Scientist: The target is a DUF1971 domain-containing protein from uncultured Tateyamaria sp.

Target sequence: MPATRSLPNGVEKYAESPLFAAGKVPESLQKSHSTKSGTYARLVVTAGQVQYFLVGESTRVATINVGDTFVILPMEKHFVQVTDDAEFYLEFCR

Starting minibinder: GNNFDAHFKTDEDRQLGKDLMAFALEQLQEVRRAGRPTEETARQLYALFDAYEGIIPDVMMRFLLEEFRKQ

Here is the predicted structure of the unmutated complex.
């Protein structure tokens, strides 16, 4: 597994997404996508479980459970897989 | 609604933009149906779309901001 990722020094939360409630996660987030340059996101799981994958790799990078967070790097091509009961939101950081 | 299709670089980006807009409109409708103020939801949706600036087109952000004003 890759090393635990953290936000760079000086990068702080400035906003949140809405909650992605169970059964309401947009399908495109579960397929290859990325965010713009300069924007980090911290994935915060509030129910169920989220698995994070890098596009082009055969193995899961992380399993994120309730109470855990995971840093999404800017421009990183990724997708998630979620359990049926998964709920999460994103903290946007810069 | 506007037709945004010509503004996307790839089919993947277009599908992402469409899925995020559909999510956003459903979220706004839900808070309005519940009689709740839309300000926080609008702020959160703006932040979500802003994270995809340059991937989804600016015209979608402008459309979303107009939808916020309809309260």
């Amino acid at each position: 597994m890759p090393a635990t990722r953290s936000l760079p020094n000086g990068v702080e939360k400035y906003a949140e997404s809405p909650l992605f409630a169970a059964g309401k996660v947009p399908e495109s987030l579960q397929k290859s996508h990325s965010t713009k340059s300069g924007t980090y996101a911290r994935l915060v799981v509030t129910a169920g479980q989220v698995q994070y994958f890098l596009v082009g790799e055969s193995t899961r990078v992380a399993t994120i459970n309730v109470g855990d967070t995971f840093v999404i790097l800017p421009m990183e091509k990724h997708f998630v897989q979620v359990t049926d009961d998964a709920e999460f939101y994103l903290e946007f950081c810069r | 609604g506007n037709n945004f299709d010509a503004h996307f670089k790839t089919d993947e980006d277009r599908q992402l933009g469409k899925d995020l807009m559909a999510f956003a409109l459903e979220q706004l409708q839900e808070v309005r149906r519940a009689g709740r103020p839309t300000e926080e939801t609008a702020r959160q949706l703006y932040a979500l779309f802003d994270a995809y600036e340059g991937i989804i087109p600016d015209v979608m952000m402008r459309f979303l901001l107009e939808e916020f004003r309809k309260q």

Colleague: All structures and binding outcomes here are predictions, with no measurements behind them.

Scientist: What does D19Q/D50N do to the binder?

Colleague: Predicted affinity holds steady, so the starting design remains the incumbent. In helix 2, Gln19 keeps Asp19's hydrogen bonds to target Ser28 and also reaches the neighbouring Glu27 backbone. In helix 3, Asn50 trades a salt bridge with target Lys36 for a hydrogen bond.

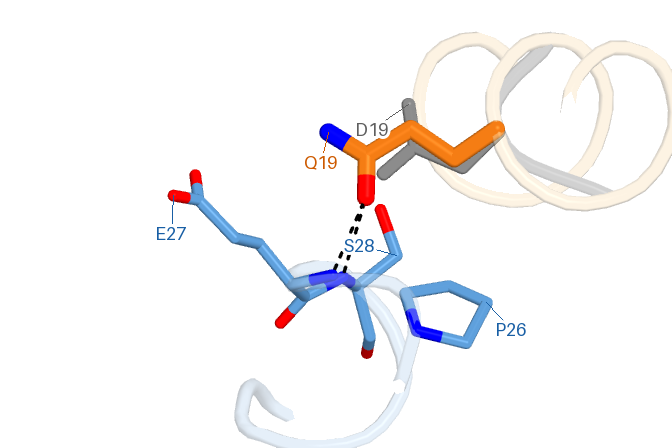
D19Q beside target Pro26, Glu27 and Ser28, with the old side chain gray, the new one orange and target residues blue. Throughout, dashed lines are the polar contacts of just the one model drawn; the discussion ignores those that don't recur across predictions.

Scientist: And T38V/E40K, in helix 3?

Colleague: It scores above the start and becomes the incumbent. Position 38 makes no steady target contact either way. Unlike Glu40, Lys40 grazes target Glu16, which gains a hydrogen bond from binder Gln44. Replacing a negative charge near an acidic residue may help, though the changes come together.

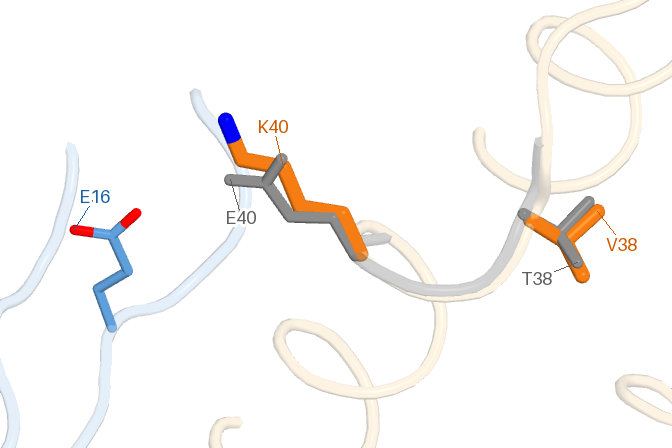
E40K and T38V, shown with target Glu16.

Scientist: What about F23N/E26K, in helix 2?

Colleague: Predicted affinity decreases. The binder's Phe23 rests against target Pro18, Phe20 and Pro26. Asn23 hydrogen-bonds to the target's Lys24 backbone but covers less of that nonpolar patch, losing Pro18. Binder Lys26 turns a salt bridge with Lys24 into a meeting of like charges. Either could be costly.

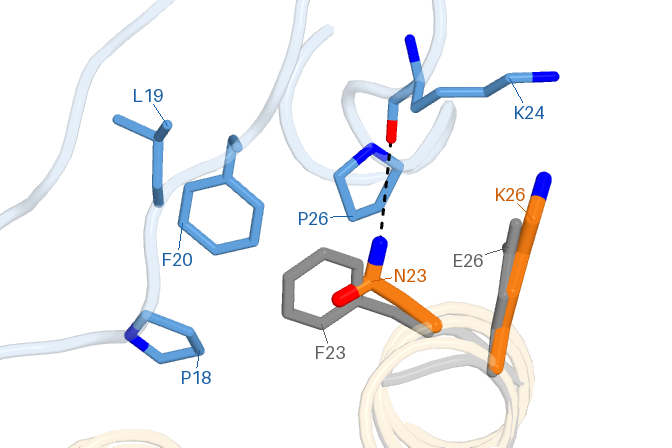
F23N/E26K with target Pro18, Phe20, Lys24 and Pro26.

Scientist: How does F23Y/A47L fare?

Colleague: It is expected to hurt. Tyr23 keeps the ring's contacts and adds a hydrogen bond to the target's Leu19 backbone. In helix 3, Leu47 meets target Ala15, whereas Ala47 meets target Phe92, and nearby binder Gln44 and Leu48 lose contacts. The larger side chain may unseat that helix.

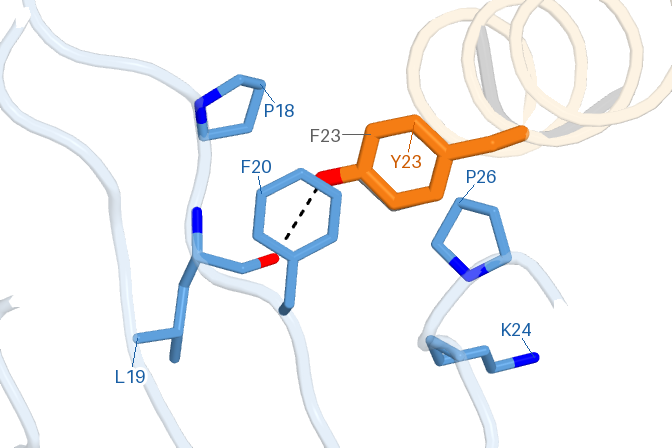
F23Y with target Pro18, Leu19, Phe20 and Pro26.

Scientist: And F23A/L48R?

Colleague: This variant scores below the incumbent. Ala23 loses all the ring's packing. In helix 3, Leu48 lies against target Pro18 and Phe20; Arg48 gives up Phe20 and hydrogen-bonds to the target's Glu16 backbone. A charged group probably compensates poorly for lost hydrophobic cover.

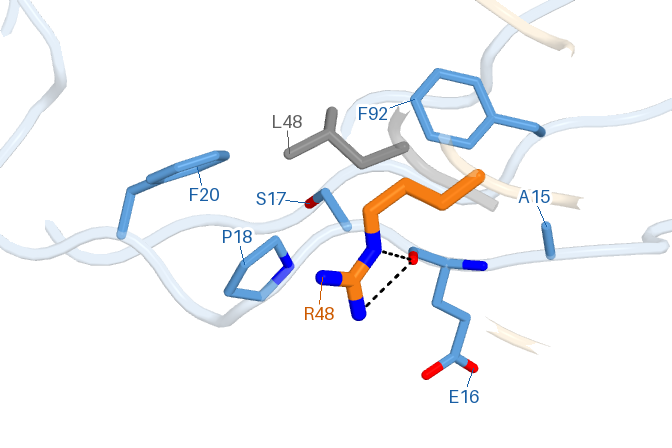
L48R with target Glu16, Ser17, Pro18 and Phe20.

Scientist: What happens with E26N/K40L?

Colleague: Predicted binding is about the same, and the incumbent stays. Asn26 drops the salt bridge to target Lys24, and Leu40 loses the light touch on target Glu16. Neither interaction looks essential.

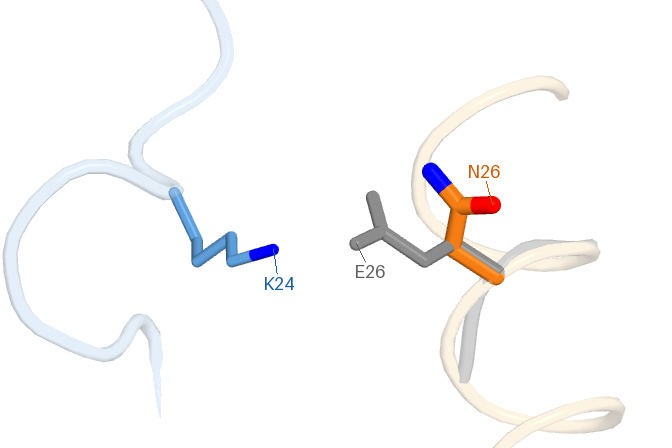
E26N with target Lys24.

Scientist: And V31A/I56K?

Colleague: Predicted affinity increases, making this the incumbent. Neither position 31, in helix 2, nor 56, in the loop after helix 3, steadily contacts the target before or after. Elsewhere, binder Gln27 reaches target Pro18, binder Tyr52 reaches target Leu29, and binder Glu53 pairs backbones with target Ser34, while other contacts, including the binder's Glu26 salt bridge, disappear. The benefit seems indirect.

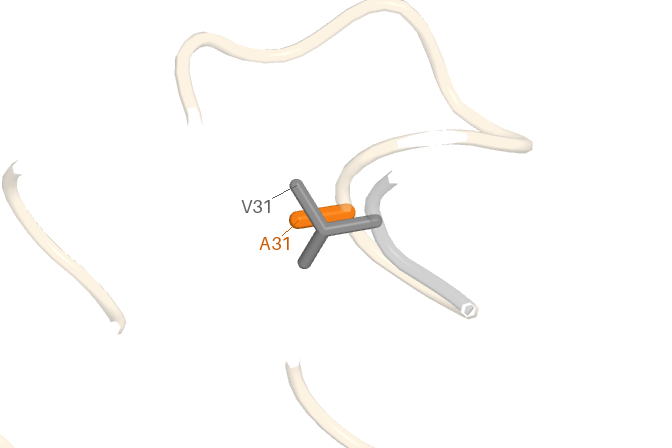
V31A, with no target residue near enough to draw.

Scientist: What does L16I/F49I do?

Colleague: It is predicted to diminish binding sharply. Ile16, in helix 2, sits against target Ser28 as leucine does, and Ile49, in helix 3, loses only a faint contact with target Lys36. The binder's loop also loses contacts with target Thr35 and Lys36. Beta-branched isoleucine may disturb the helices, but the direct contacts don't explain so large a drop.

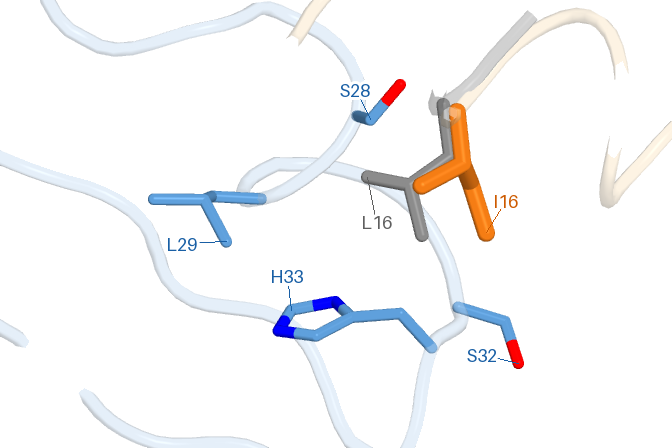
L16I with target Ser28, Leu29, Ser32 and His33.

Scientist: How about A47R/I55K?

Colleague: It scores far below the incumbent. Like Leu47 earlier, Arg47 leaves target Phe92 for Ala15, again suggesting that a small residue fits best. In the loop, Lys55 only brushes target Lys36, losing Ile55's backbone hydrogen bond, and their positive charges may repel. The blame can't be divided.

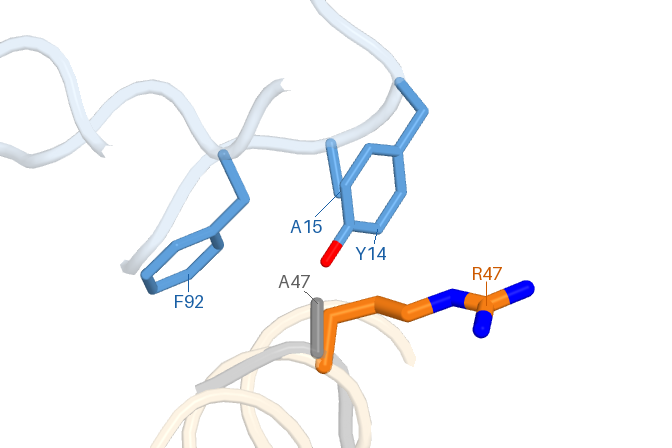
A47R with target Tyr14, Ala15 and Phe92.

Scientist: And L16Y/L45I?

Colleague: That pair is expected to hurt. Tyr16 touches target His33 as well as Ser28, but Ile45, in helix 3, nearly loses leucine's contact with target Pro18. Binder Glu12 and Gln15 also lose hydrogen bonds to target Ser32 and Ser28. These losses may outweigh the added packing.

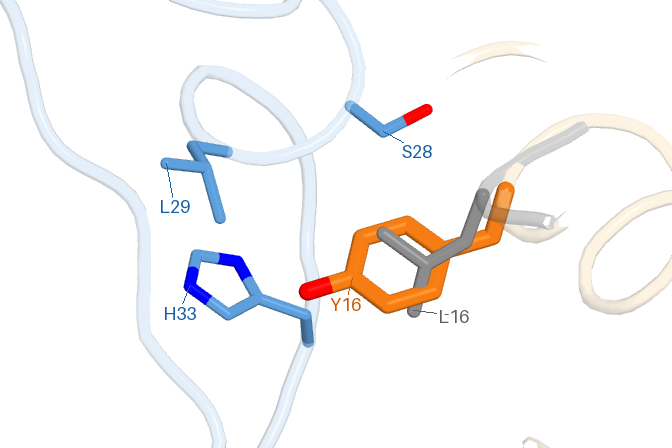
L16Y with target Ser28, Leu29 and His33.

Scientist: What of L16M/F23Y?

Colleague: It scores level with the incumbent and isn't kept. Flexible Met16 extends beyond target Ser28 to Leu29 and His33, and Tyr23 again bonds to the target's Leu19 backbone, while binder Glu12 and Gln15 lose their hydrogen bonds. Tyrosine seems tolerable, which casts suspicion on A47L in the earlier pairing.

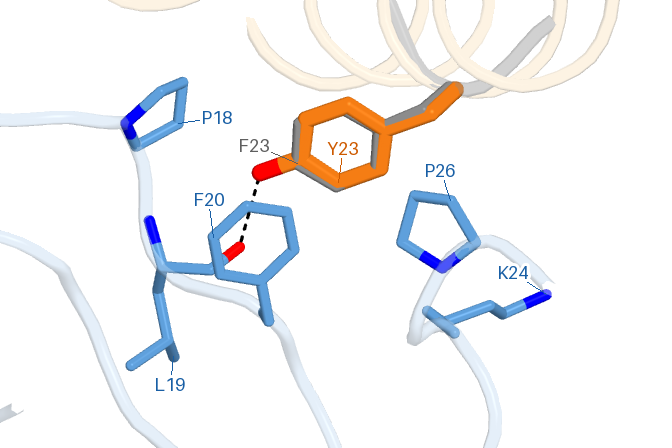
F23Y among target Pro18, Leu19, Phe20 and Pro26.

Scientist: And Q15R/Q44M?

Colleague: Predicted affinity hardly moves, so the incumbent stands. Arg15, in helix 2, retains the backbone hydrogen bond to target Ser28 but approaches the target's like-charged Lys31. Met44 covers target Glu16, Ser17 and Pro18 as glutamine does, suggesting that shape matters more there than polarity.

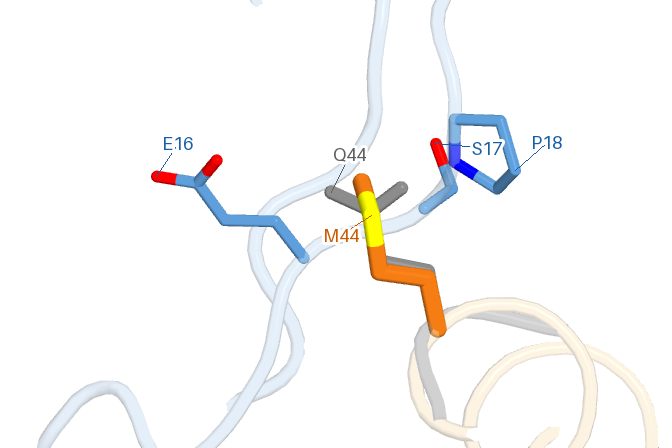
Q44M with target Glu16, Ser17 and Pro18.

Scientist: How does D19L/E53W compare?

Colleague: It is predicted to diminish binding. Leu19 lies against target Glu27 and Lys31, but its nonpolar side chain cannot replace Asp19's hydrogen bonds to target Ser28. Trp53 loses the loop's backbone pairing with target Ser34. Either lost polar anchor could explain the result.

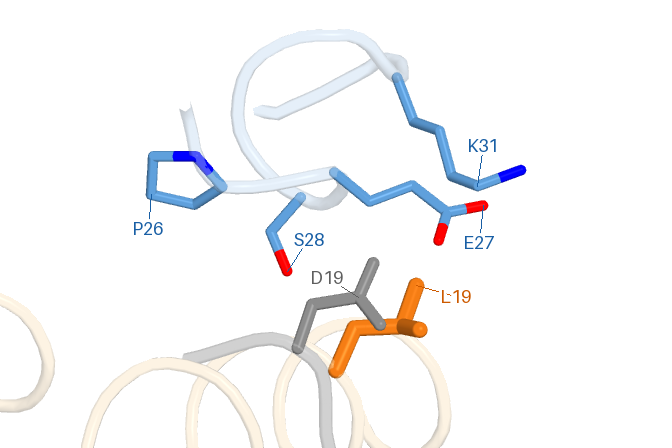
D19L with target Glu27, Ser28 and Lys31.

Scientist: What about the reversions A31V/V38T?

Colleague: Predicted binding is essentially unchanged, and the incumbent keeps Ala31 and Val38. Neither position holds a target contact in either form. That points toward I56K and E40K for the earlier gains, although the variant with Leu40 suggests that removing Glu40 matters more than adding lysine.

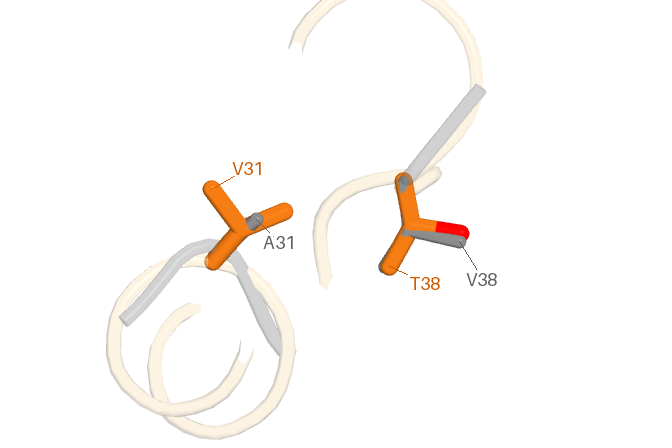
A31V/V38T, with no target residue close enough to show.

Scientist: And A51L/Y52K?

Colleague: Predicted affinity decreases. Leu51, ending helix 3, keeps alanine's backbone bond to target Lys36 and contact with Phe92, adding target Thr35, Thr39 and Ala41. In the loop, Lys52 hydrogen-bonds to target His33 but loses tyrosine's packing against target Leu29 and Thr35. Binder Asp50 also loses a salt bridge to target Arg94. Crowding or the missing ring could be responsible.

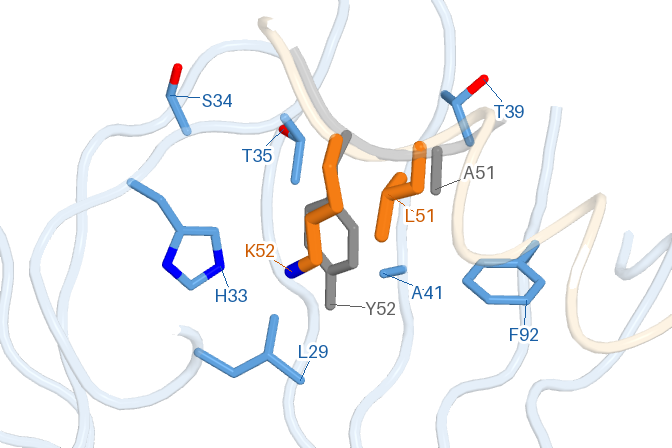
A51L/Y52K with target Leu29, His33, Thr35, Thr39, Ala41 and Phe92.

Scientist: What does E12K/F49Y do?

Colleague: It roughly ties with the incumbent, which stays. Lys12, in helix 2, only skims target Ser32, so Glu12's hydrogen bond there appears dispensable. Tyr49 grazes target Lys36 just as phenylalanine does; keeping a ring may preserve the binder's own packing.

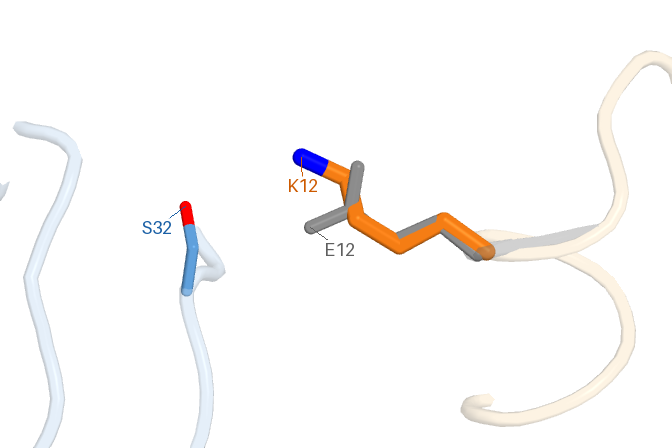
E12K with target Ser32.

Scientist: And Q15N/D19S?

Colleague: Little difference is predicted, so neither change is carried forward. Asn15 loses the backbone hydrogen bond to target Ser28, but Ser19 preserves aspartate's bonds to that residue and adds one to the target's Glu27 backbone. Position 19 seems to need hydrogen bonding more than charge.

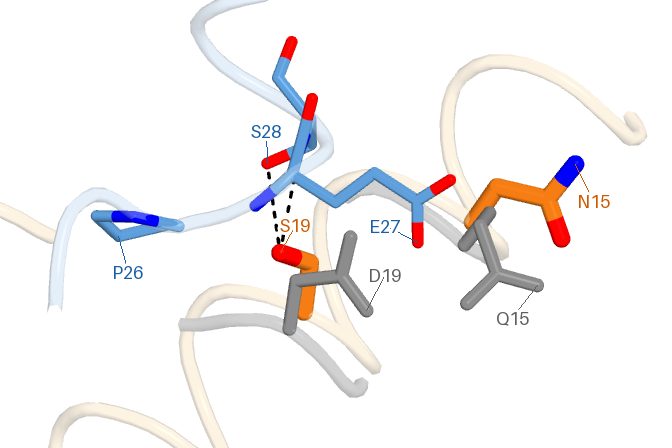
D19S and Q15N with target Pro26, Glu27 and Ser28.

Scientist: Which design comes out best overall?

Colleague: The one carrying V31A/T38V/E40K/I56K, which scores far above the start although none of those residues makes a firm target contact.

Final sequence: GNNFDAHFKTDEDRQLGKDLMAFALEQLQEARRAGRPVEKTARQLYALFDAYEGIKPDVMMRFLLEEFRKQ

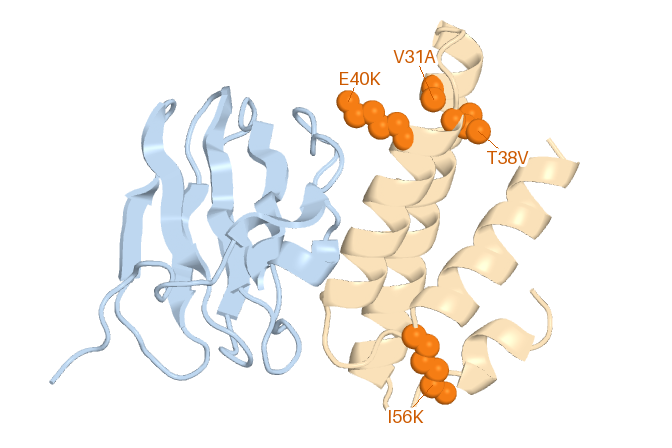
The final complex, with the target pale blue, the binder pale orange and side chains that differ from the start as orange spheres.

Scientist: What does this target want from a binder?

Colleague: The predictions favor hydrophobic cover for target Pro18, Phe20, Pro26 and Phe92, supplied by an aromatic ring at binder position 23, leucines at 45 and 48, and small alanines at 47 and 51. They also favor a hydrogen-bonding side chain at 19 facing target Ser28, and Tyr52 against target Leu29, His33 and Thr35. The end of helix 3 and its loop contribute backbone bonds to target Ser34 and Lys36. Off the main interface, the preference seems to be for lysine at binder position 56, a ring at 49 and no glutamate at 40.

Because the changes come in pairs, these assignments are inferences. The predictions argue against bulk at 47 or 51, isoleucine at 16, 45 or 49, positive charges at 48, 52 or 55, stripping the ring from 23, and large nonpolar replacements at 19 or 53.